# Shaping a minibinder to the strand surface of CheW

This site on CheW, the coupling protein of bacterial chemotaxis, poses a mixed chemical problem. It consists mostly of β-strands, where hydrophobic side chains lie among acidic and basic ones. A binder has to cover the greasy surface without burying charges or backbone groups that lack a partner.

Target sequence: MTHPSNTRSLRPAREHGEERDASVDLGDTATRDYITVTIGNQLFGLPIERVHDVFRLTGMTPVPLARREIAGVLNMRGRIVTAIDMRRRLDIPGGERTQSPMAVGIEHGGESYGLVIDEVGDVLRLPISGIEPNPVNLDPRWVRVSAGVQRLEGRLLVILDVERILEMESDSLAA

Starting minibinder, 93 residues: RRTRRYRPLLVPEDFDPDEFYDQFPELEQGITVENGSRELDQTPDNLAELERQHPGITFEPDPGSSRRNRFRVEWEKDGETRTAIIFFIPEDQ

Backbone model:
Amino acid sequence: MTHPSNTRSLRPAREHGEERDASVDLGDTATRDYITVTIGNQLFGLPIERVHDVFRLTGMTPVPLARREIAGVLNMRGRIVTAIDMRRRLDIPGGERTQSPMAVGIEHGGESYGLVIDEVGDVLRLPISGIEPNPVNLDPRWVRVSAGVQRLEGRLLVILDVERILEMESDSLAA
Amino acid sequence: RRTRRYRPLLVPEDFDPDEFYDQFPELEQGITVENGSRELDQTPDNLAELERQHPGITFEPDPGSSRRNRFRVEWEKDGETRTAIIFFIPEDQ
């Protein structure tokens, strides 16, 4: 009696993508930590594993002829990096600030960038399963850079996608 | 248990994180801890090791936290007690 039976040699392919760990780390009980930031009067979250610095902005060198979303360059721990003005990136109106803005240092593709934001909020640990798709009425400019939303005590947290934030020219924004 | 490396991310409330790293410059370069998991949990052994490596900083569990890579820290600056949350993010497997 042979049993080329059903299962032993043919593991479901679900393990072989790239996440042999995925069954445990994703889905039901997995969590992810976010640092919350305020840009204008809006609350956003960034995955903490993409964030390597939080600091108060003390100086910034403008870059002539840069895209309007580029605030300039800044010195981040001895390195000159491009600073992204997140109010302009998200088309959020300027407002009065009582303190110097802050910057969140992020890394993408081996390069470092500074996201200029108004205030740093809290660090939240949230279930990945709690991320909802963008609501249909989410600002279209935020949809392009949103990885989804999570509901917090009477507020909506918009999760930002770092890669999408940095893709400014790939979207015909030059028009 | 393996020797593992972690990078810091300080989340200050009212101060520039460079002030913290100016006071504790070796911490800025990252930490190395012998740990049984990839995540740096808030176990008594890990807390004791962190305090041994970084004199002048008290490391405490964050009571409402996930118990992963997240610590409450306390230190003295100019005669005042300062506190913050710090994360130690795993660098590699």

All structures and effects on binding described here are computed, not measured. Each design mutates the best design so far and is compared with it, and mutations carry forward only where stated. Target residues are always labelled CheW; all others are the binder's.

## 1. p.Pro8Leu + p.Pro17Trp + p.Ile89Met

The predicted outcome of p.Pro8Leu + p.Pro17Trp + p.Ile89Met is a large loss of binding. In the starting design, Pro17 in helix 1 rests against CheW Phe55, while the strand residues Pro8 and Ile89 graze CheW His52 and Ile48, respectively. The mutant cannot be placed reliably, and no single mutation can be blamed.

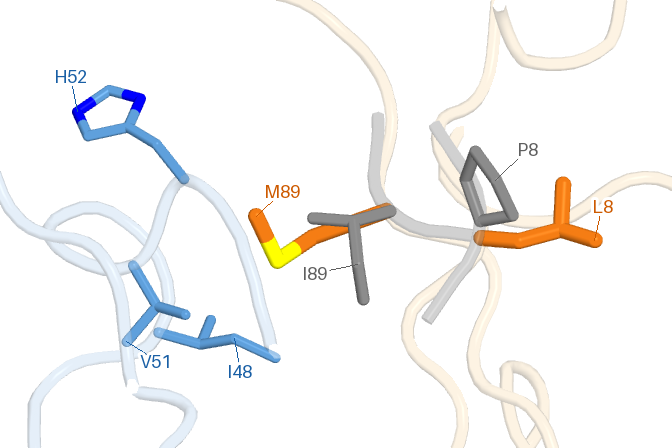
p.Ile89Met and p.Pro8Leu with CheW Ile48, Val51 and His52 in blue, old side chains in gray and new ones in orange, the old binder overlaid on the new pose. Only one of the repeated predictions is pictured each time, with dashes for its possible hydrogen bonds; some don't hold up in repeat predictions, and the text doesn't count them.

## 2. p.Asp18Arg + p.Arg72Asp

Placed in the starting design, p.Asp18Arg + p.Arg72Asp leaves predicted binding about where it was. Position 18 in helix 1 only brushes CheW Arg77 with either charge, and position 72 in strand 4 has no lasting contact, which may explain the tolerance. The pose moves, and Arg70 loses its hydrogen bond to the CheW Val123 backbone.

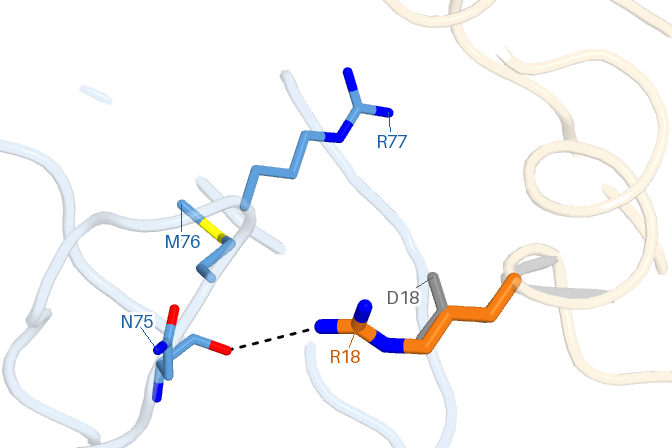
p.Asp18Arg in overlay, with CheW Asn75, Met76 and Arg77.

## 3. p.Arg7Tyr + p.Glu28Trp

The modelled affinity with p.Arg7Tyr + p.Glu28Trp falls far below that of the starting design. Arg7 in strand 1 donates hydrogen bonds to the backbone of CheW Glu49 and Val51, and Glu28 in helix 2 forms a salt bridge with CheW Arg77. With aromatics at both positions no dependable pose emerges, plausibly because the rings cannot replace these polar links.

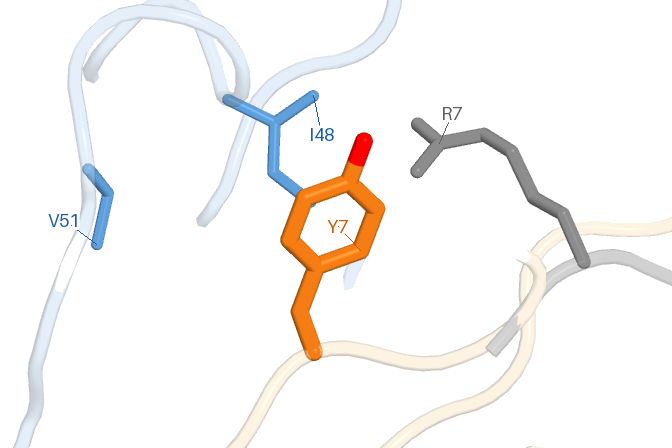
p.Arg7Tyr in overlay, with CheW Ile48 and Val51.

## 4. p.Leu9Ile + p.Glu28Asp + p.Phe87Ile

As far as predicted binding goes, p.Leu9Ile + p.Glu28Asp + p.Phe87Ile is roughly neutral. In strand 1, Ile9 keeps CheW Ile48 and Val51 but gives up CheW His52 and Asp53. Asp28 retains the salt bridge to CheW Arg77. In strand 5, Ile87 holds CheW Val123 and releases CheW Ile48, which Ile89 picks up in the shifted pose. Preserving each side chain's chemical class seems sufficient here.

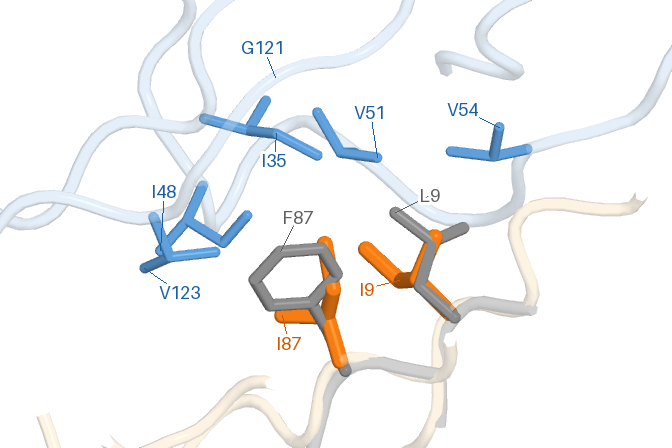
p.Leu9Ile and p.Phe87Ile in overlay, with CheW Ile48, Val51 and Val123.

## 5. p.Tyr21Ile + p.Arg70Trp

The computed result of p.Tyr21Ile + p.Arg70Trp is a steep loss of binding. Beforehand, Tyr21 in helix 1 lies against CheW Arg77, and Arg70 in strand 4 hydrogen-bonds to the CheW Val123 backbone. The mutant has no trustworthy placement. Aromatic rings pair well with arginine, so losing the tyrosine may matter, as may the bulk of Trp70.

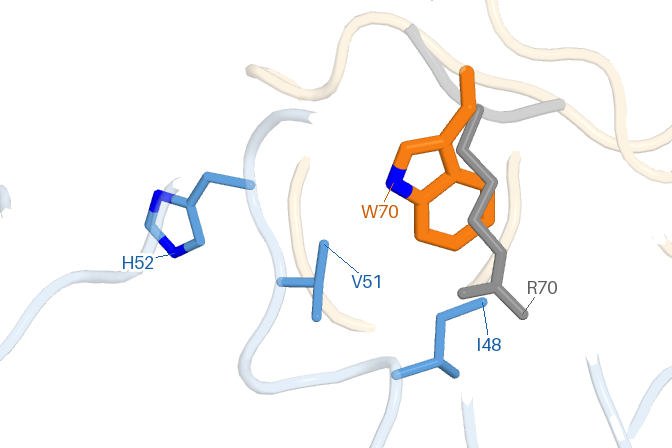
p.Arg70Trp in overlay, with CheW Ile48, Val51 and His52.

## 6. p.Leu9Lys + p.Ile89Arg

Introducing p.Leu9Lys + p.Ile89Arg shifts predicted binding sharply for the worse. Leu9 covers CheW Ile48 and Val51, with Ile89 at the edge of that patch, and after mutation the binding mode is uncertain. A likely cause is the cost of pressing charges onto a hydrophobic surface.

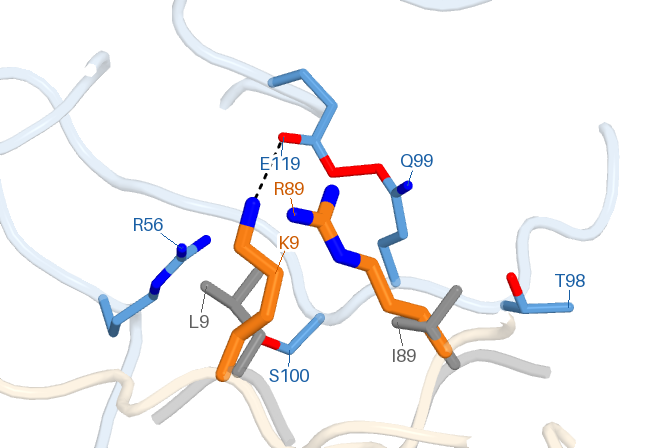
p.Leu9Lys and p.Ile89Arg in overlay, with CheW Arg56, Gln99 and Glu119.

## 7. p.Arg7Glu + p.Asp16Asn + p.Ile89Val

The affinity expected from p.Arg7Glu + p.Asp16Asn + p.Ile89Val trails the starting design's by a wide margin. No convincing complex forms in the model. Glutamate's side chain cannot donate the hydrogen bonds that Arg7 gives to the CheW backbone, making it a natural suspect. However, the loop residue Asp16, which has no steady contact, and Ile89, beside CheW Ile48, change too.

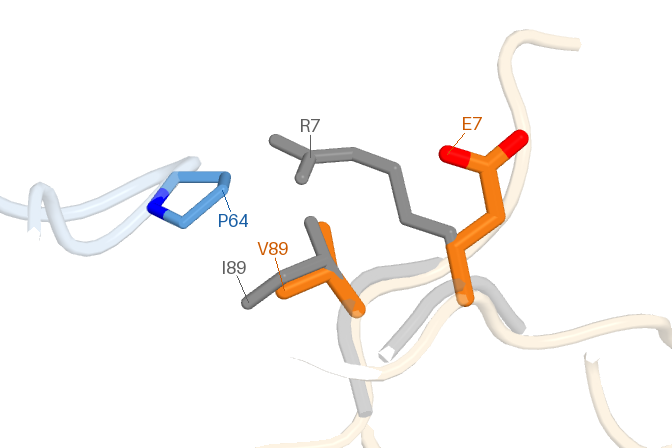
p.Arg7Glu and p.Ile89Val in overlay, with CheW Pro64.

## 8. p.Val11Phe + p.His54Phe

For predicted binding, p.Val11Phe + p.His54Phe is strongly beneficial, and this becomes the best design so far. Val11 in strand 1 touches CheW Ile35 and Val123, and the larger Phe11 also reaches CheW Val120 and Asp122. As the pose adjusts, Glu39 gains a salt bridge to CheW Arg125, and Arg70 trades its backbone hydrogen bond for a salt bridge to CheW Asp122. Loop position 54 has no steady contact before or after, but an indirect contribution cannot be excluded.

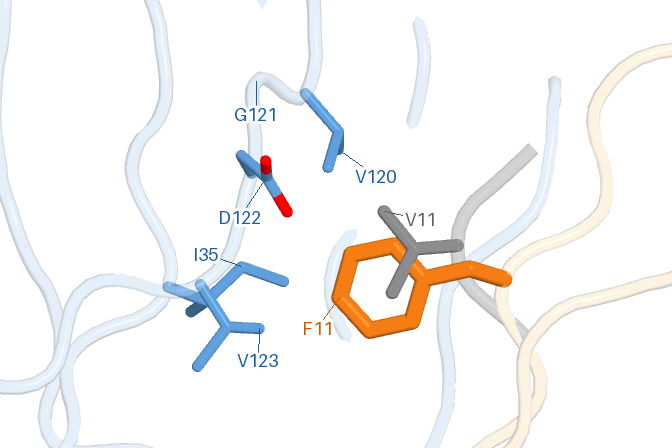
p.Val11Phe with CheW Ile35, Val120, Asp122 and Val123.

## 9. p.Phe11Tyr + p.Pro17Ser + p.Arg68Pro

The outcome of p.Phe11Tyr + p.Pro17Ser + p.Arg68Pro is essentially no change in computed binding. Tyr11 packs only against CheW Val120 but adds a hydrogen bond to the CheW Gly121 backbone. Ser17 lets go of CheW Phe55, and loop position 68 loses a marginal touch on CheW Arg125. The new hydrogen bond may offset the lost packing.

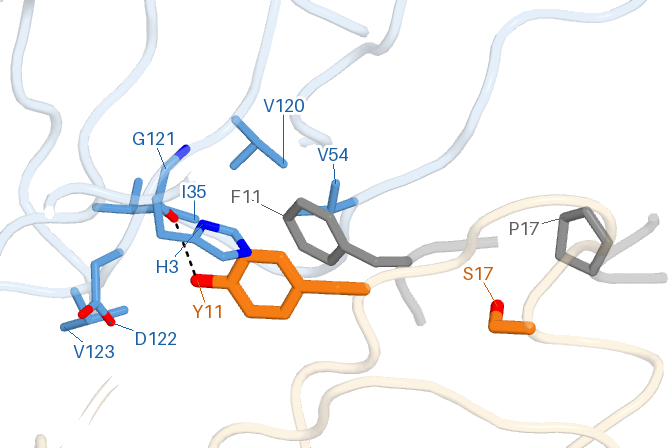
p.Phe11Tyr and p.Pro17Ser with CheW Val54, Val120 and Gly121.

## 10. p.Pro12Met + p.Ile89Met

Added to design 8, p.Pro12Met + p.Ile89Met greatly weakens predicted binding. In that design, the loop residue Pro12 skims CheW Val54, and Ile89 sits against CheW Ile48 and Glu49. The mutant's position is unresolved. Flexible methionines may sacrifice the loop's rigidity, the strand's close fit, or both.

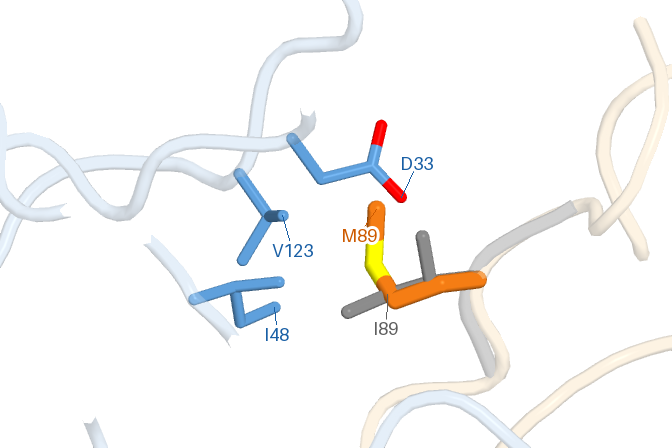
p.Ile89Met in overlay, with CheW Asp33, Ile48 and Val123.

## 11. p.Glu28Arg + p.Glu39Leu

The predicted affinity with p.Glu28Arg + p.Glu39Leu lags far behind the best design so far. Glu28 pairs with CheW Arg77, and the loop residue Glu39 with CheW Arg125. Neither replacement holds a contact in the altered pose. Losing the salt bridges apparently outweighs any relief of repulsion between Glu39 and CheW Asp33.

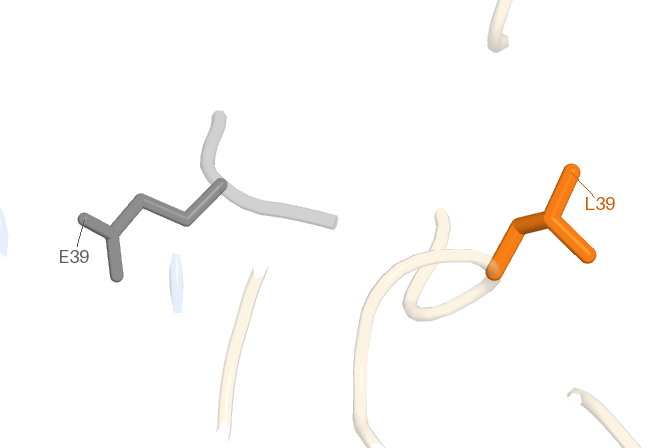
p.Glu39Leu in overlay, with no CheW residue close enough to draw.

## 12. p.Arg7Leu + p.Arg67Asp

In terms of modelled binding, p.Arg7Leu + p.Arg67Asp is severely detrimental. Leucine cannot reproduce the hydrogen bonds from Arg7 to the CheW backbone, and aspartate lacks the long chain that the loop residue Arg67 lays against CheW Val123. Either could explain why no reliable pose is found.

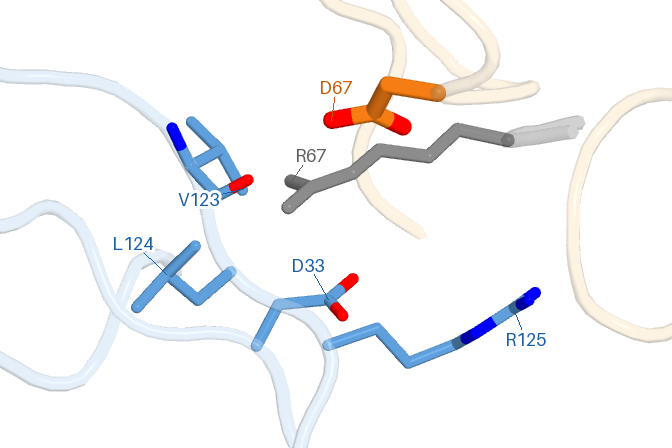
p.Arg67Asp with CheW Asp33, Val123, Leu124 and Arg125.

## 13. p.Leu9Val + p.Tyr21Gln

The predicted consequence of p.Leu9Val + p.Tyr21Gln is a large drop in binding. Leu9 spans CheW Ile48, Val51 and Asp53, and Tyr21 leans on CheW Arg77, whereas the mutant has no well-defined placement. Valine may be too short where isoleucine suffices, or position 21 may need its ring, as design 5 also suggests.

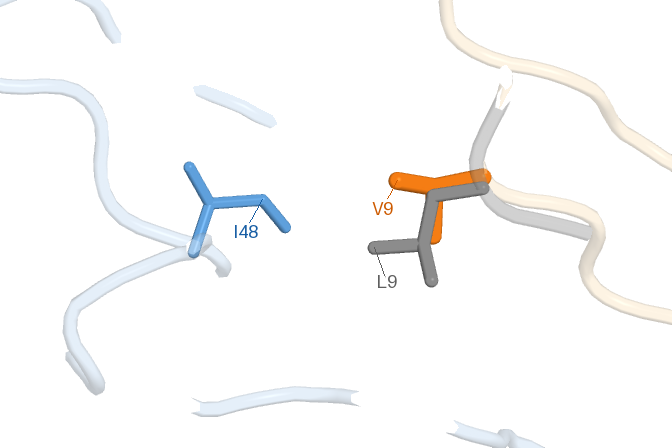
p.Leu9Val in overlay, with CheW Ile48.

## 14. p.Glu39Trp + p.Arg67Met

In the best design so far, p.Glu39Trp + p.Arg67Met shifts computed binding very unfavorably. Both new side chains find contacts as the pose moves: Trp39 meets CheW Asp33 and Arg125, and Met67 keeps CheW Val123 while adding CheW Leu124. The extra packing seems a poor substitute for the lost charges, including the salt bridge from Glu39 to CheW Arg125.

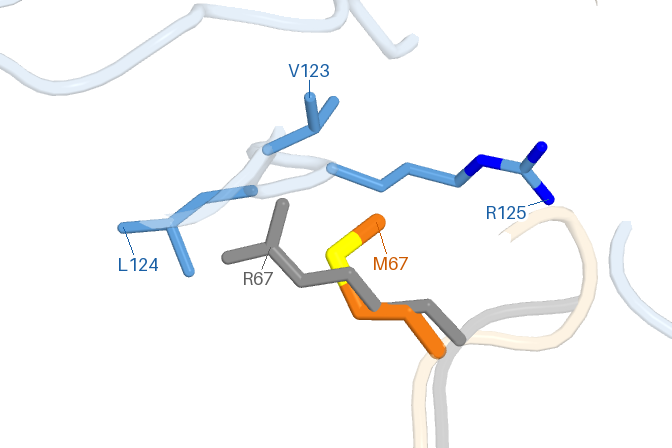
p.Arg67Met in overlay, with CheW Val123, Leu124 and Arg125.

## 15. p.Phe11Val + p.Pro17Gln

The predicted affinity conferred by p.Phe11Val + p.Pro17Gln exceeds that of design 8, and both mutations carry forward. The restored Val11 keeps CheW Val120 and meets CheW Met102, leaving CheW Ile35, Asp122 and Val123. Gln17 lies against CheW Phe55, as proline does.

The binder also resettles. Arg7 and Leu9 give up contacts around CheW Ile48 and Glu49, while Leu9 gains CheW Val54, Pro12 gains CheW Phe55, and Glu13 forms a backbone hydrogen bond with CheW Arg56. A ring at position 11 is evidently dispensable with Gln17 and Phe54 present.

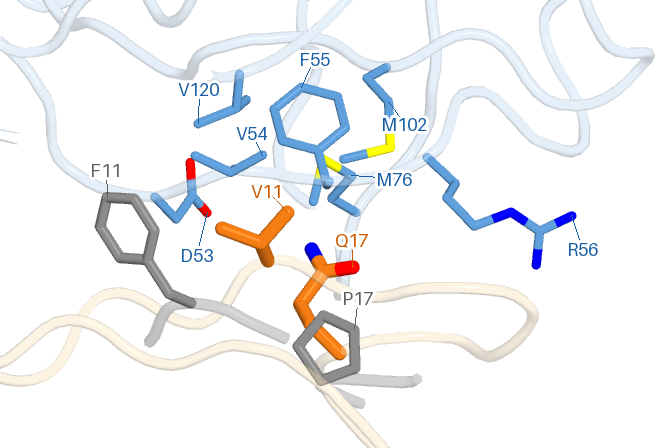
p.Phe11Val and p.Pro17Gln with CheW Asp53, Phe55, Met102 and Val120.

## 16. p.Glu39Gln + p.Phe87Tyr

As far as expected binding goes, p.Glu39Gln + p.Phe87Tyr is highly detrimental. The salt bridge from position 39 to CheW Arg125 dwindles to a glancing touch. Tyr87 keeps CheW Val123 but exchanges CheW Asp122 for CheW Ile48, and Arg70 loses a hydrogen bond to the CheW Gly121 backbone. Glutamine nearly matches glutamate in shape, which points to charge, although the added hydroxyl at position 87 may share the blame.

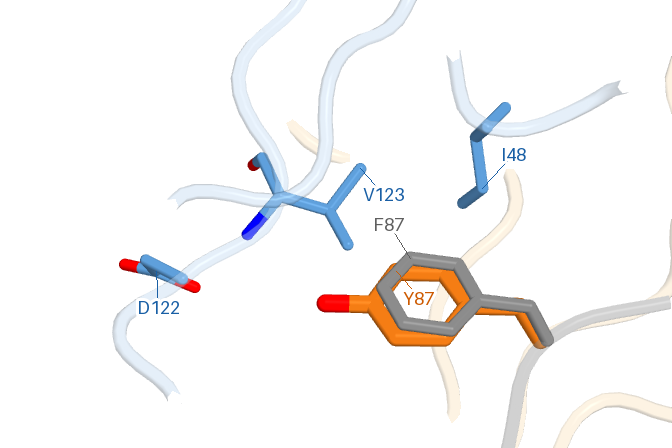
p.Phe87Tyr in overlay, with CheW Ile48, Asp122 and Val123.

## 17. p.Gln42His + p.Glu74Thr + p.Glu76Thr

The outcome of p.Gln42His + p.Glu74Thr + p.Glu76Thr is an improvement in predicted binding, and all three are kept. Neither loop position 42 nor positions 74 and 76 in strand 4 steadily contact the target, before or after. The pose shifts and Arg38 loses a salt bridge to CheW Asp33, so the contacts do not explain the gain. Threonine's preference for β-strands could help indirectly.

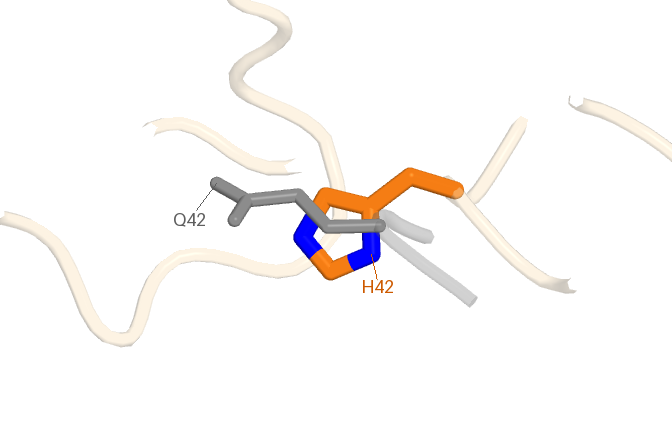
p.Gln42His, with no CheW residue near enough to show.

## 18. p.Phe15Ile + p.Glu39Met + p.Ile89Thr

Placed in design 17, p.Phe15Ile + p.Glu39Met + p.Ile89Thr lowers modelled binding drastically. Loop position 15 loses its faint contact with CheW Arg56, and both Met39 and its neighbor Arg38 disengage from CheW Arg125. Thr89 keeps CheW Ile48 but no longer reaches CheW Val123. The lost salt bridge and reduced hydrophobic cover are both plausible causes.

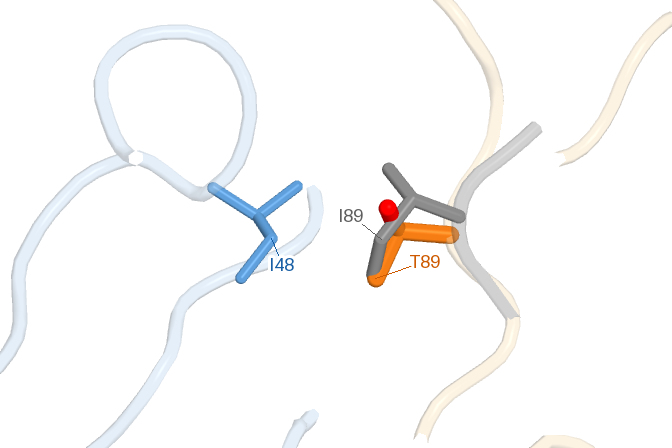
p.Ile89Thr in overlay, with CheW Ile48.

## The resulting binder

Design 17 is the best overall, with far better predicted binding than the start and a confidently modelled interface.

Final sequence: RRTRRYRPLLVPEDFDQDEFYDQFPELEQGITVENGSRELDHTPDNLAELERQFPGITFEPDPGSSRRNRFRVTWTKDGETRTAIIFFIPEDQ

It differs from the start by p.Pro17Gln + p.Gln42His + p.His54Phe + p.Glu74Thr + p.Glu76Thr. Of these residues, only Gln17 steadily touches the target, hydrogen-bonding to CheW Asp53 and resting on CheW Phe55.

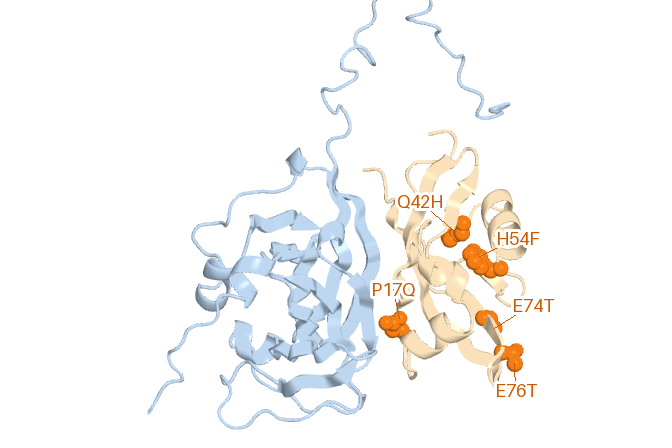
The final complex, with CheW in pale blue, the binder in pale orange and side chains that differ from the start as orange spheres.

## What CheW asks of a binder

Every design combines mutations, so preferences at single positions are inferences. The predictions favor a hydrophobic center: leucine or isoleucine at position 9, phenylalanine or isoleucine at 87 against CheW Val123, and isoleucine at 89 against CheW Ile48. Position 11, by CheW Val120, accepts valine or an aromatic ring, depending on the accompanying mutations.

Around this center, they favor matched polar partners. Arg7 donates hydrogen bonds to the CheW backbone, Arg70 engages CheW Gly121 and Asp122, and Pro12 and Glu13 make backbone hydrogen bonds with CheW Arg56, with Gln17 serving the nearby CheW Asp53 and Phe55. An acid at position 28 faces CheW Arg77, and Glu39 faces CheW Arg125.

The predictions disfavor designs that remove either of those acids, put charges at 9 or 89, or replace Arg7, Tyr21, Arg67 or Ile89. They favor keeping these anchors while varying positions 11 and 17 and residues outside the contact surface.